User: The target is a thioredoxin-like fold domain-containing protein from Chloroflexota.

Target sequence: MIDLKILGYQSAQRYAVRQTVVAAERVFKNEHPDLKIVITELKDWVKIEQYTPVLSAPSLVVNEKLVCVGRFPSRDEVLGWLRSAVID

Starting nanobody, numbered sequentially along the chain: QVKLEESGGGSVQTGGSLRLTCAASGRGVSRLPMGWFRQAPGKEREFVSGISSNGGETGYADSVKGRFTISRDNAKNTVDLQMNSLKPEDTAIYYCAALERRPNGLVTESDVYWGQGTQVTVSS

Here is the predicted structure of the unmutated complex.
């Protein structure tokens, strides 16, 4: 199981990042059809600040690792972080 | 209600350093989450650095990590950005930002306060 958290204080940011994550998940599931990804959105600044300052949004956390700060990731980047989480 | 004023901008050569300061004034300015954004000509405003309300967490864009350092002084309600090893691509208007505190922790775009900006120019 892979835990992925989308950190963002703006709904438009979380939506855009989620669409990219879902696109990466589709490719990833072809490689690992039995491996579950749990996607969570954090919008509460107190919860976001457990990982990174809230103004650093959008940010992405994969298995408690902060992998992307203050920008929108690409699909290929997300796919790469998901693949790394299987090995690590 | 919250007012942000940037200072410390200017012109330097590649490899130089600058220190930006953002002073917050007005009601409710103590311990706000704060940060720096920048906008280069012809580009969208981008995140540079952020600091949590208590200063315990800092964040940096990949392009500035290791070169820029954010810090805050809650007694003065200021946030500084120390910019070292400056490059021509760091040339931009730098904006201070702060988030309005909400009881439930939720933030909308209307909750972000922006400064007027300070120009940083890095020549080759």
């Amino acid at each position: 199981m892979i835990d992925l958290k989308i950190l963002g204080y703006q709904s438009a940011q979380r939506y855009a990042v989620r669409q990219t994550v879902v696109a990466a998940e589709r490719v990833f599931k072809n490689e690992h059809p039995d491996l579950k990804i749990v996607i969570t959105e954090l919008k509460d600044w107190v919860k976001i600040e457990q990982y990174t300052p809230v103004l650093s949004a959008p940010s992405l956390v994969v298995n408690e690792k902060l992998v992307c700060v203050g920008r929108f990731p690409s699909r290929d980047e997300v796919l790469g972080w998901l693949r790394s989480a299987v090995i690590d | 209600q919250v007012k942000l004023e940037e200072s410390g901008g200017g012109s330097v050569q590649t490899g130089g350093s600058l220190r930006l300061t953002c002073a917050a004034s007005g009601r409710g300015v103590s311990r706000l989450p704060m940060g720096w954004f920048r906008q280069a000509p012809g580009k969208e405003r981008e995140f540079v650095s952020g600091i949590s309300s208590n200063g315990g967490e800092t964040g940096y864009a990949d392009s500035v990590k290791g070169r820029f350092t954010i810090s805050r002084d809650n007694a003065k309600n200021t946030v500084d950005l120390q910019m070292n090893s400056l490059k021509p691509e760091d040339t931009a208007i730098y904006y201070c930002a702060a988030l309005e505190r909400r009881p439930n922790g939720l933030v909308t775009e209307s909750d972000v306060y922006w400064g007027q900006g300070t120009q940083v120019t890095v020549s080759s």

Reply: All structures and outcomes here come from a predictive model, so real binding may differ.

User: What does E57->L do in the binder's CDR2?

Reply: It ranks higher than the starting design and becomes the template. E57 rests only against the target's P53, whereas leucine also reaches E49 and T52. A nonpolar side chain probably covers this patch better, and it removes a negative charge near the target's E49.

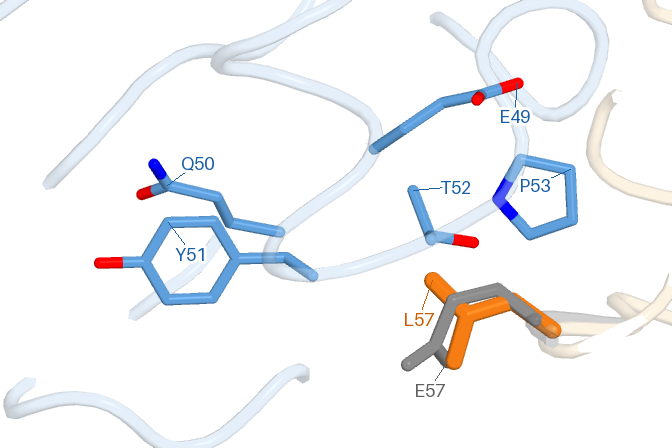
E57->L beside target E49, T52 and P53, with the old side chain gray, the new one orange and target residues blue. These views use one predicted model apiece and draw its polar contacts as dashes; the text follows the consensus of the predictions, so the two can differ.

User: And V107->E, in CDR3?

Reply: This variant scores above the template and replaces it. Valine lies against the target's Y9, while glutamate only grazes K43. Elsewhere, binder E109 gains hydrogen bonds to target S11 and binder F37 meets L55, though binder D62 loses its salt bridge to R71. The benefit may come from how the loop settles, more than from the glutamate's own contact.

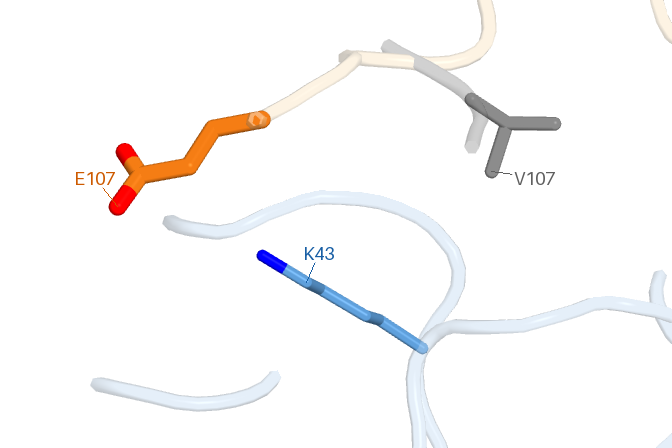
V107->E near target K43, with the old binder superimposed on the new pose.

User: How does A98->D fare in CDR3?

Reply: It ranks far lower, so the template stays. Alanine sits at the edge of the target's L55, and with aspartate the model finds no reliable placement for the binder. A charge may be hard to accommodate beside that leucine.

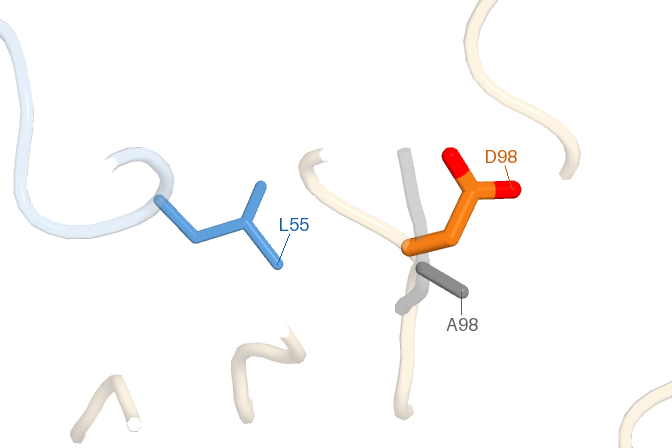
A98->D near target L55, with the variant overlaid on the earlier pose.

User: What about its neighbor, L99->R?

Reply: The variant is predicted to bind much worse and is dropped. Leucine nestles among the target's Y9, W45, V54 and L55, and arginine keeps only Y9 and V54. Binder S110 also loses Y9 and binder F37 loses L55, although the D62 salt bridge returns. This hydrophobic cluster seems poorly suited to a charged side chain.

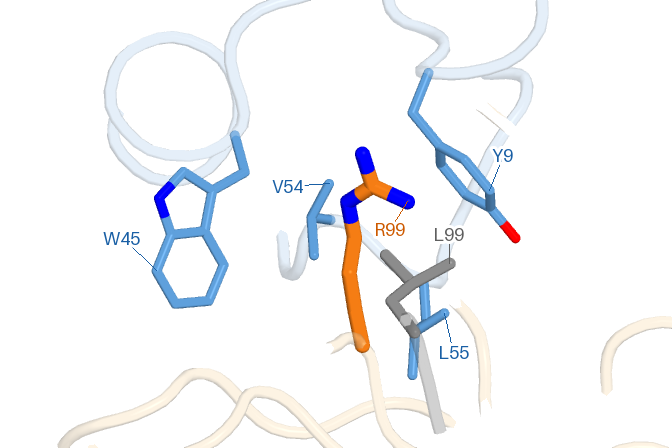
L99->R among target Y9, W45, V54 and L55.

User: What happens with P33->Y + G50->M, in CDR1 and CDR2?

Reply: The pair scores far below the template and is set aside. Proline sits against the target's W45 and V54, and glycine lies just by P53 and S56. The variant has no dependable docking arrangement. Added bulk may crowd the interface, but either substitution could be responsible.

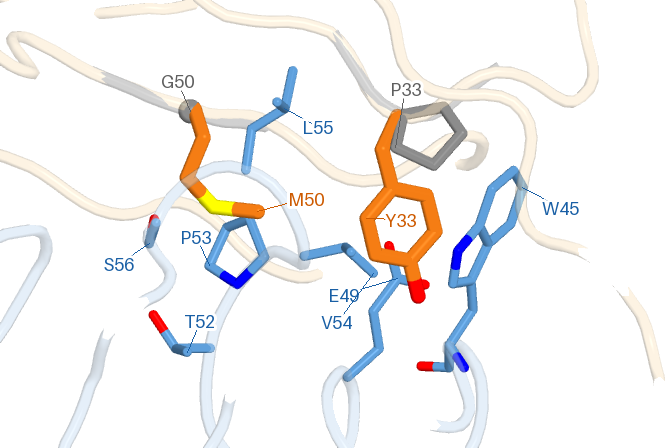
P33->Y + G50->M overlaid on the earlier pose, near target W45, P53, V54 and S56.

User: And reversing a CDR3 charge with E100->R?

Reply: The ranking is essentially unchanged, and the template keeps E100. Both side chains only brush the target's W45, and binder S110 picks up some packing against it. Charge appears to matter little at this peripheral position.

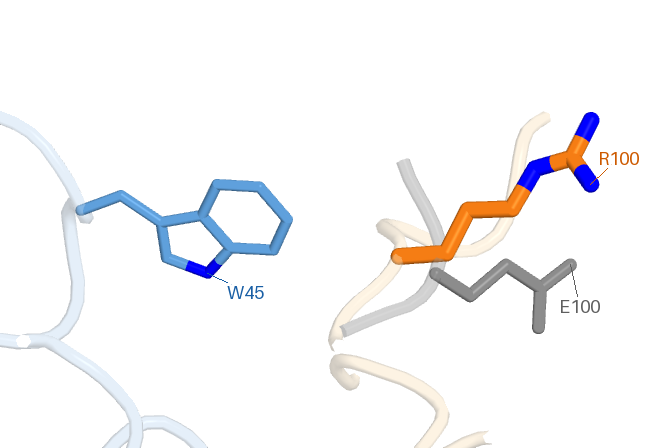
E100->R beside target W45.

User: What does S110->F do in the same loop?

Reply: It ranks lower and is not kept. Serine packs against the target's Y9, pairs with it backbone to backbone, and hydrogen-bonds to Q10 and W45. Phenylalanine touches Y9 and W45 but makes none of those bonds. Binder E109 also lets go of Q10 and S11, despite a new salt bridge from binder R101 to target D44. The ring probably pushes this stretch of loop out of position.

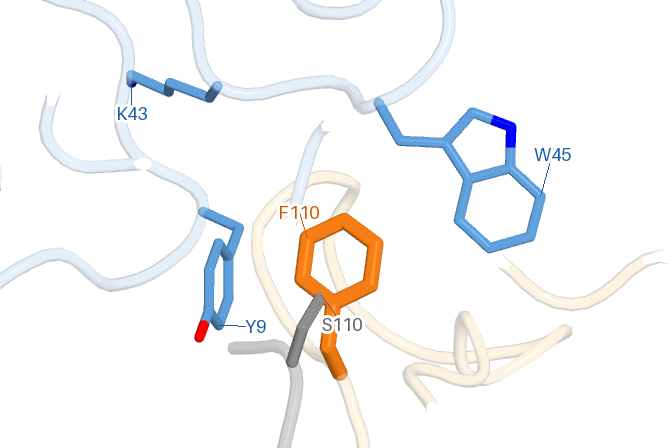
S110->F with target Y9, K43 and W45.

User: How about S52->D in CDR2 + S110->N?

Reply: This scores about level with the template, which stays. Binder S52 rests against the target's E49, and aspartate puts a like charge there. Asparagine retains only a contact with W45, and binder E109 loses part of its hold on Q10 and S11. The contacts don't explain the even result, but it suggests that the serine's hydrogen bonds are not indispensable.

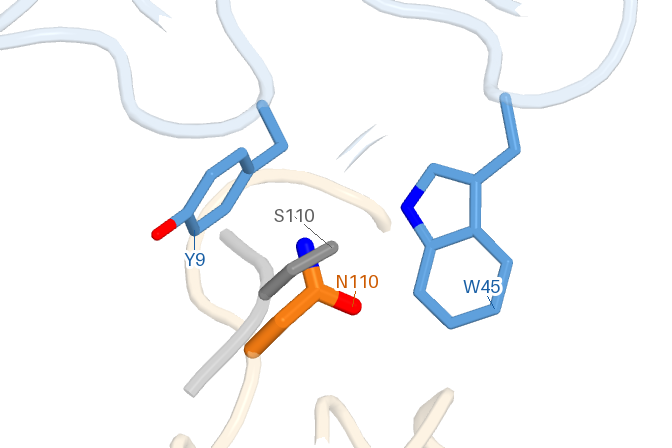
S110->N beside target Y9 and W45.

User: What if CDR2 takes L57->D?

Reply: It is predicted to bind far worse, so leucine remains. In place of leucine's packing on the target's E49, T52 and P53, there is no trustworthy pose. Leucine outranks both acidic residues here, which suggests a preference for nonpolar surface over negative charge near E49.

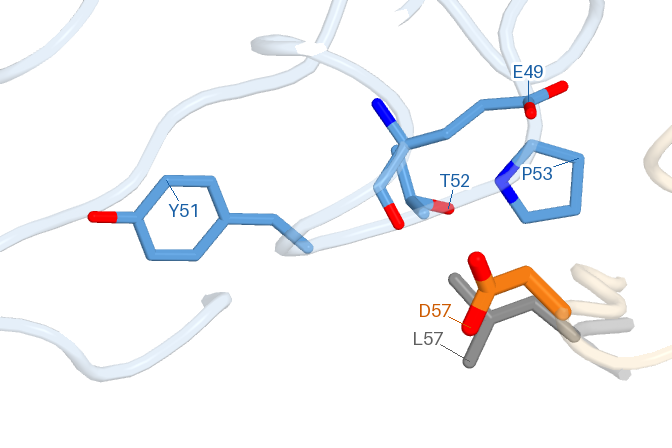
L57->D overlaid on the earlier pose, near target E49, T52 and P53.

User: And I51->F, also in CDR2?

Reply: The variant scores below the template and is discarded. Either residue makes only glancing contact with the target's P53, and binder S53 even gains a hydrogen bond to E49. The contacts don't account for the drop, though a larger side chain might disturb the nanobody's own packing.

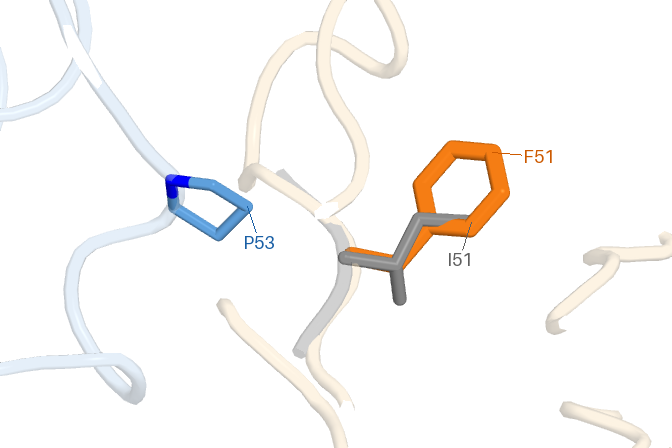
I51->F near target P53.

User: What comes of I51->W + T58->W in that loop?

Reply: It ranks much lower, leaving the template as it is. Both original residues lie at the fringe of the target's P53, and with two tryptophans the model cannot place the binder with confidence. Crowding is plausible, but the two effects cannot be separated.

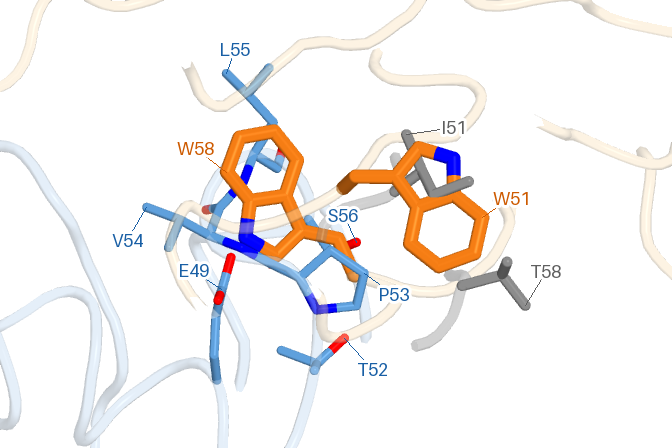
I51->W + T58->W overlaid on the earlier pose, near target P53 and its neighbors.

User: What about E109->L + S110->A in CDR3?

Reply: The pair is predicted to bind worse and is not adopted. Glutamate packs against the target's Q10 and S11 and hydrogen-bonds to S11, while leucine finds no lasting contact. Alanine gives up serine's bonds and only skims Y9, and binder F37 loses L55. Stripping both polar side chains probably loosens the loop, though their shares are unknown.

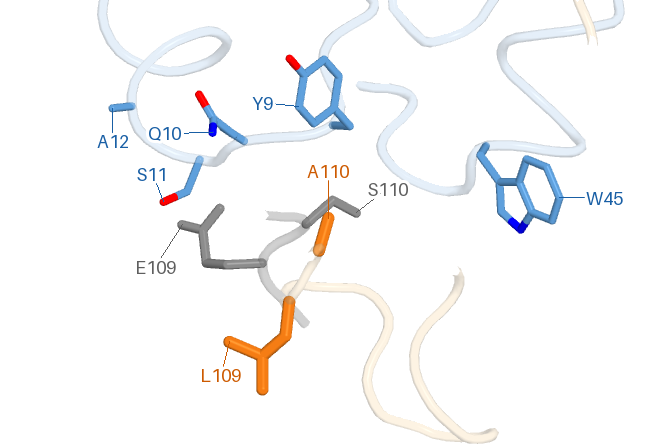
E109->L + S110->A beside target Y9, Q10, S11 and W45.

User: How does M34->Q + G59->H do, in CDR1 and CDR2?

Reply: It scores well below the template, a large drop, and neither substitution is kept. Position 34 stays marginal to the target's L55. Histidine packs against P53 and V69, where glycine only approaches P53 and S56, and binder S53 bonds to E49. However, framework F37 and F47 lose target L55 and G70, respectively. Histidine may wedge the surfaces apart, or glutamine may unsettle the binder's core.

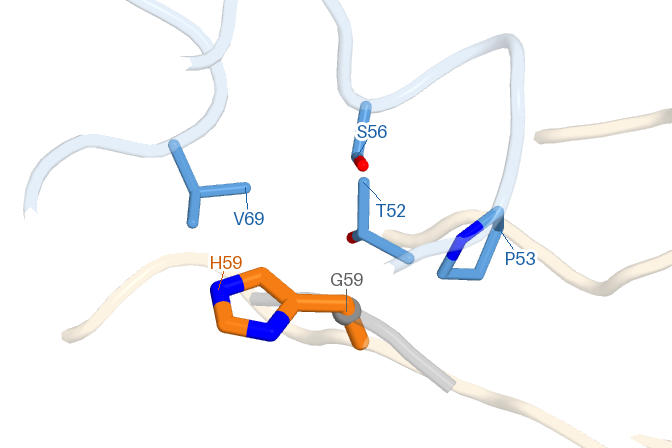
G59->H with target T52, P53, S56 and V69.

User: And M34->L + I51->V?

Reply: There is no real change in rank, so the template stands. Positions 34 and 51 still just brush the target's L55 and P53, respectively, and binder P33 adds a contact with L55. Modest hydrophobic swaps seem to be tolerated here.

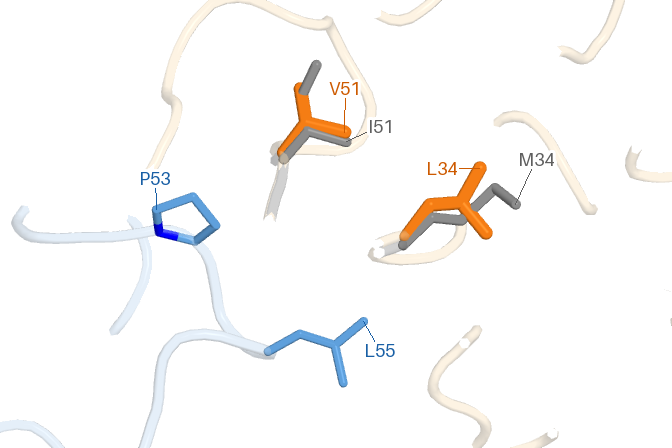
M34->L + I51->V near target P53 and L55.

User: What does G35->N do in CDR1?

Reply: It ranks far lower and is left out. Glycine hardly contacts the target's L55, while asparagine packs against it and hydrogen-bonds to the backbone of P53 and L55. But binder F37 and F47 both lose L55, shifting to S56 and V54, and binder P33 trades V54 for L55. Glycine probably leaves room for the target's leucine, and the new bonds seem not to repay that disruption.

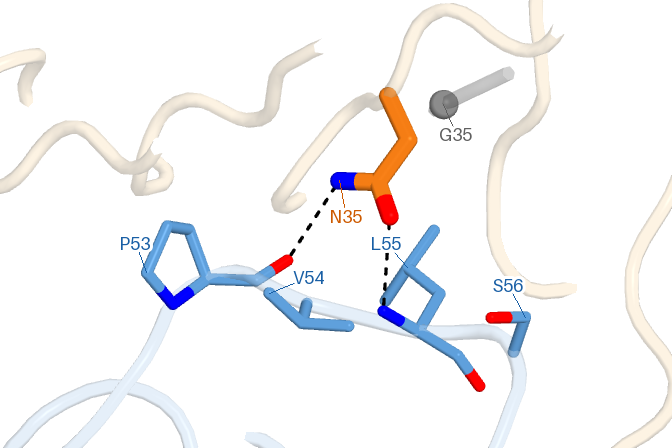
G35->N with target P53, V54, L55 and S56.

User: What about L99->D + S110->R in CDR3?

Reply: Predicted binding is much worse, and the template is unchanged. Aspartate keeps only L55 of leucine's target partners, and arginine replaces serine's bonds with no stable contact. Binder F37 loses L55 and binder E109 loosens from Q10 and S11, while the D62 salt bridge reappears. The result fits a dislike of charge at 99, though either substitution may contribute.

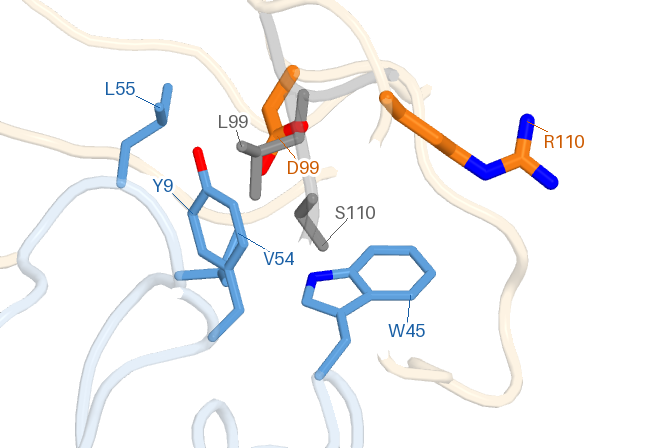
L99->D + S110->R with target Y9, W45, V54 and L55.

User: And S53->R in CDR2 + T108->G in CDR3?

Reply: This variant scores above the template and takes its place. Serine only grazes the target's E49, whereas arginine packs against W45 and E49, forming a salt bridge and a backbone hydrogen bond with the latter. Threonine has no persistent contact, but glycine's backbone hydrogen-bonds to target R14. Charge pairing and a more flexible loop could both help, and neither is tested alone.

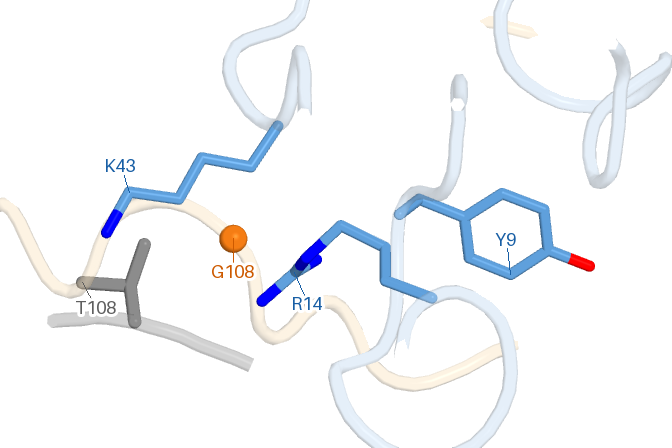
T108->G near target Y9, R14 and K43, with the old binder superimposed on the new pose.

User: Which design comes out best overall?

Reply: The one carrying S53->R + L57 from E57->L + V107->E + T108->G. It ranks far higher than the start, with a confidently predicted interface.

Final sequence: QVKLEESGGGSVQTGGSLRLTCAASGRGVSRLPMGWFRQAPGKEREFVSGISRNGGLTGYADSVKGRFTISRDNAKNTVDLQMNSLKPEDTAIYYCAALERRPNGLEGESDVYWGQGTQVTVSS

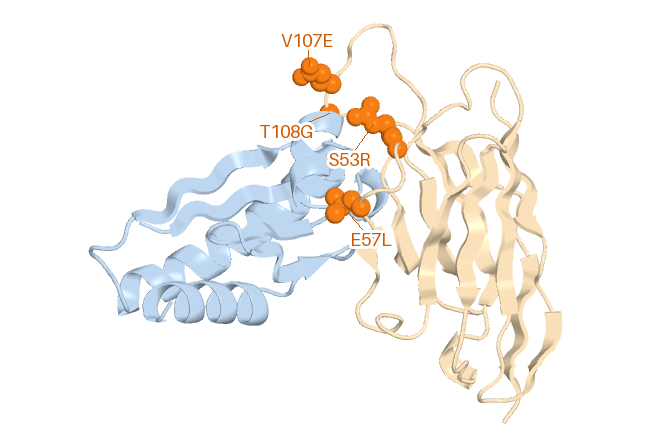
The final complex, with the target pale blue, the binder pale orange and side chains that differ from the start as orange spheres.

User: What does this target want from a binder?

Reply: The predictions favor hydrophobic cover for the target's Y9, W45, V54 and L55, supplied by binder L99 and P33 with framework F37 and F47. Glycine at 35 appears to leave the room this packing needs.

In CDR2, they favor leucine at 57 against the target's T52 and P53. Arginine at 53 complements target E49, although its gain is shared with G108, whose backbone reaches target R14. In CDR3, small or polar residues suit the target's Y9 to S11 stretch: the best design uses E109 and S110 for hydrogen bonds there. Glutamate is preferred to valine at 107, probably indirectly, since it ends up near the like-charged target D44.

The predictions argue against charge at 99, aspartate at 57 or 98, asparagine at 35 and phenylalanine at 51 or 110. Added bulk at 33, 50, 58 and 59 is suspect, but appears only in paired substitutions. Above all, they disfavor new contacts that come at the cost of the packing around the target's L55.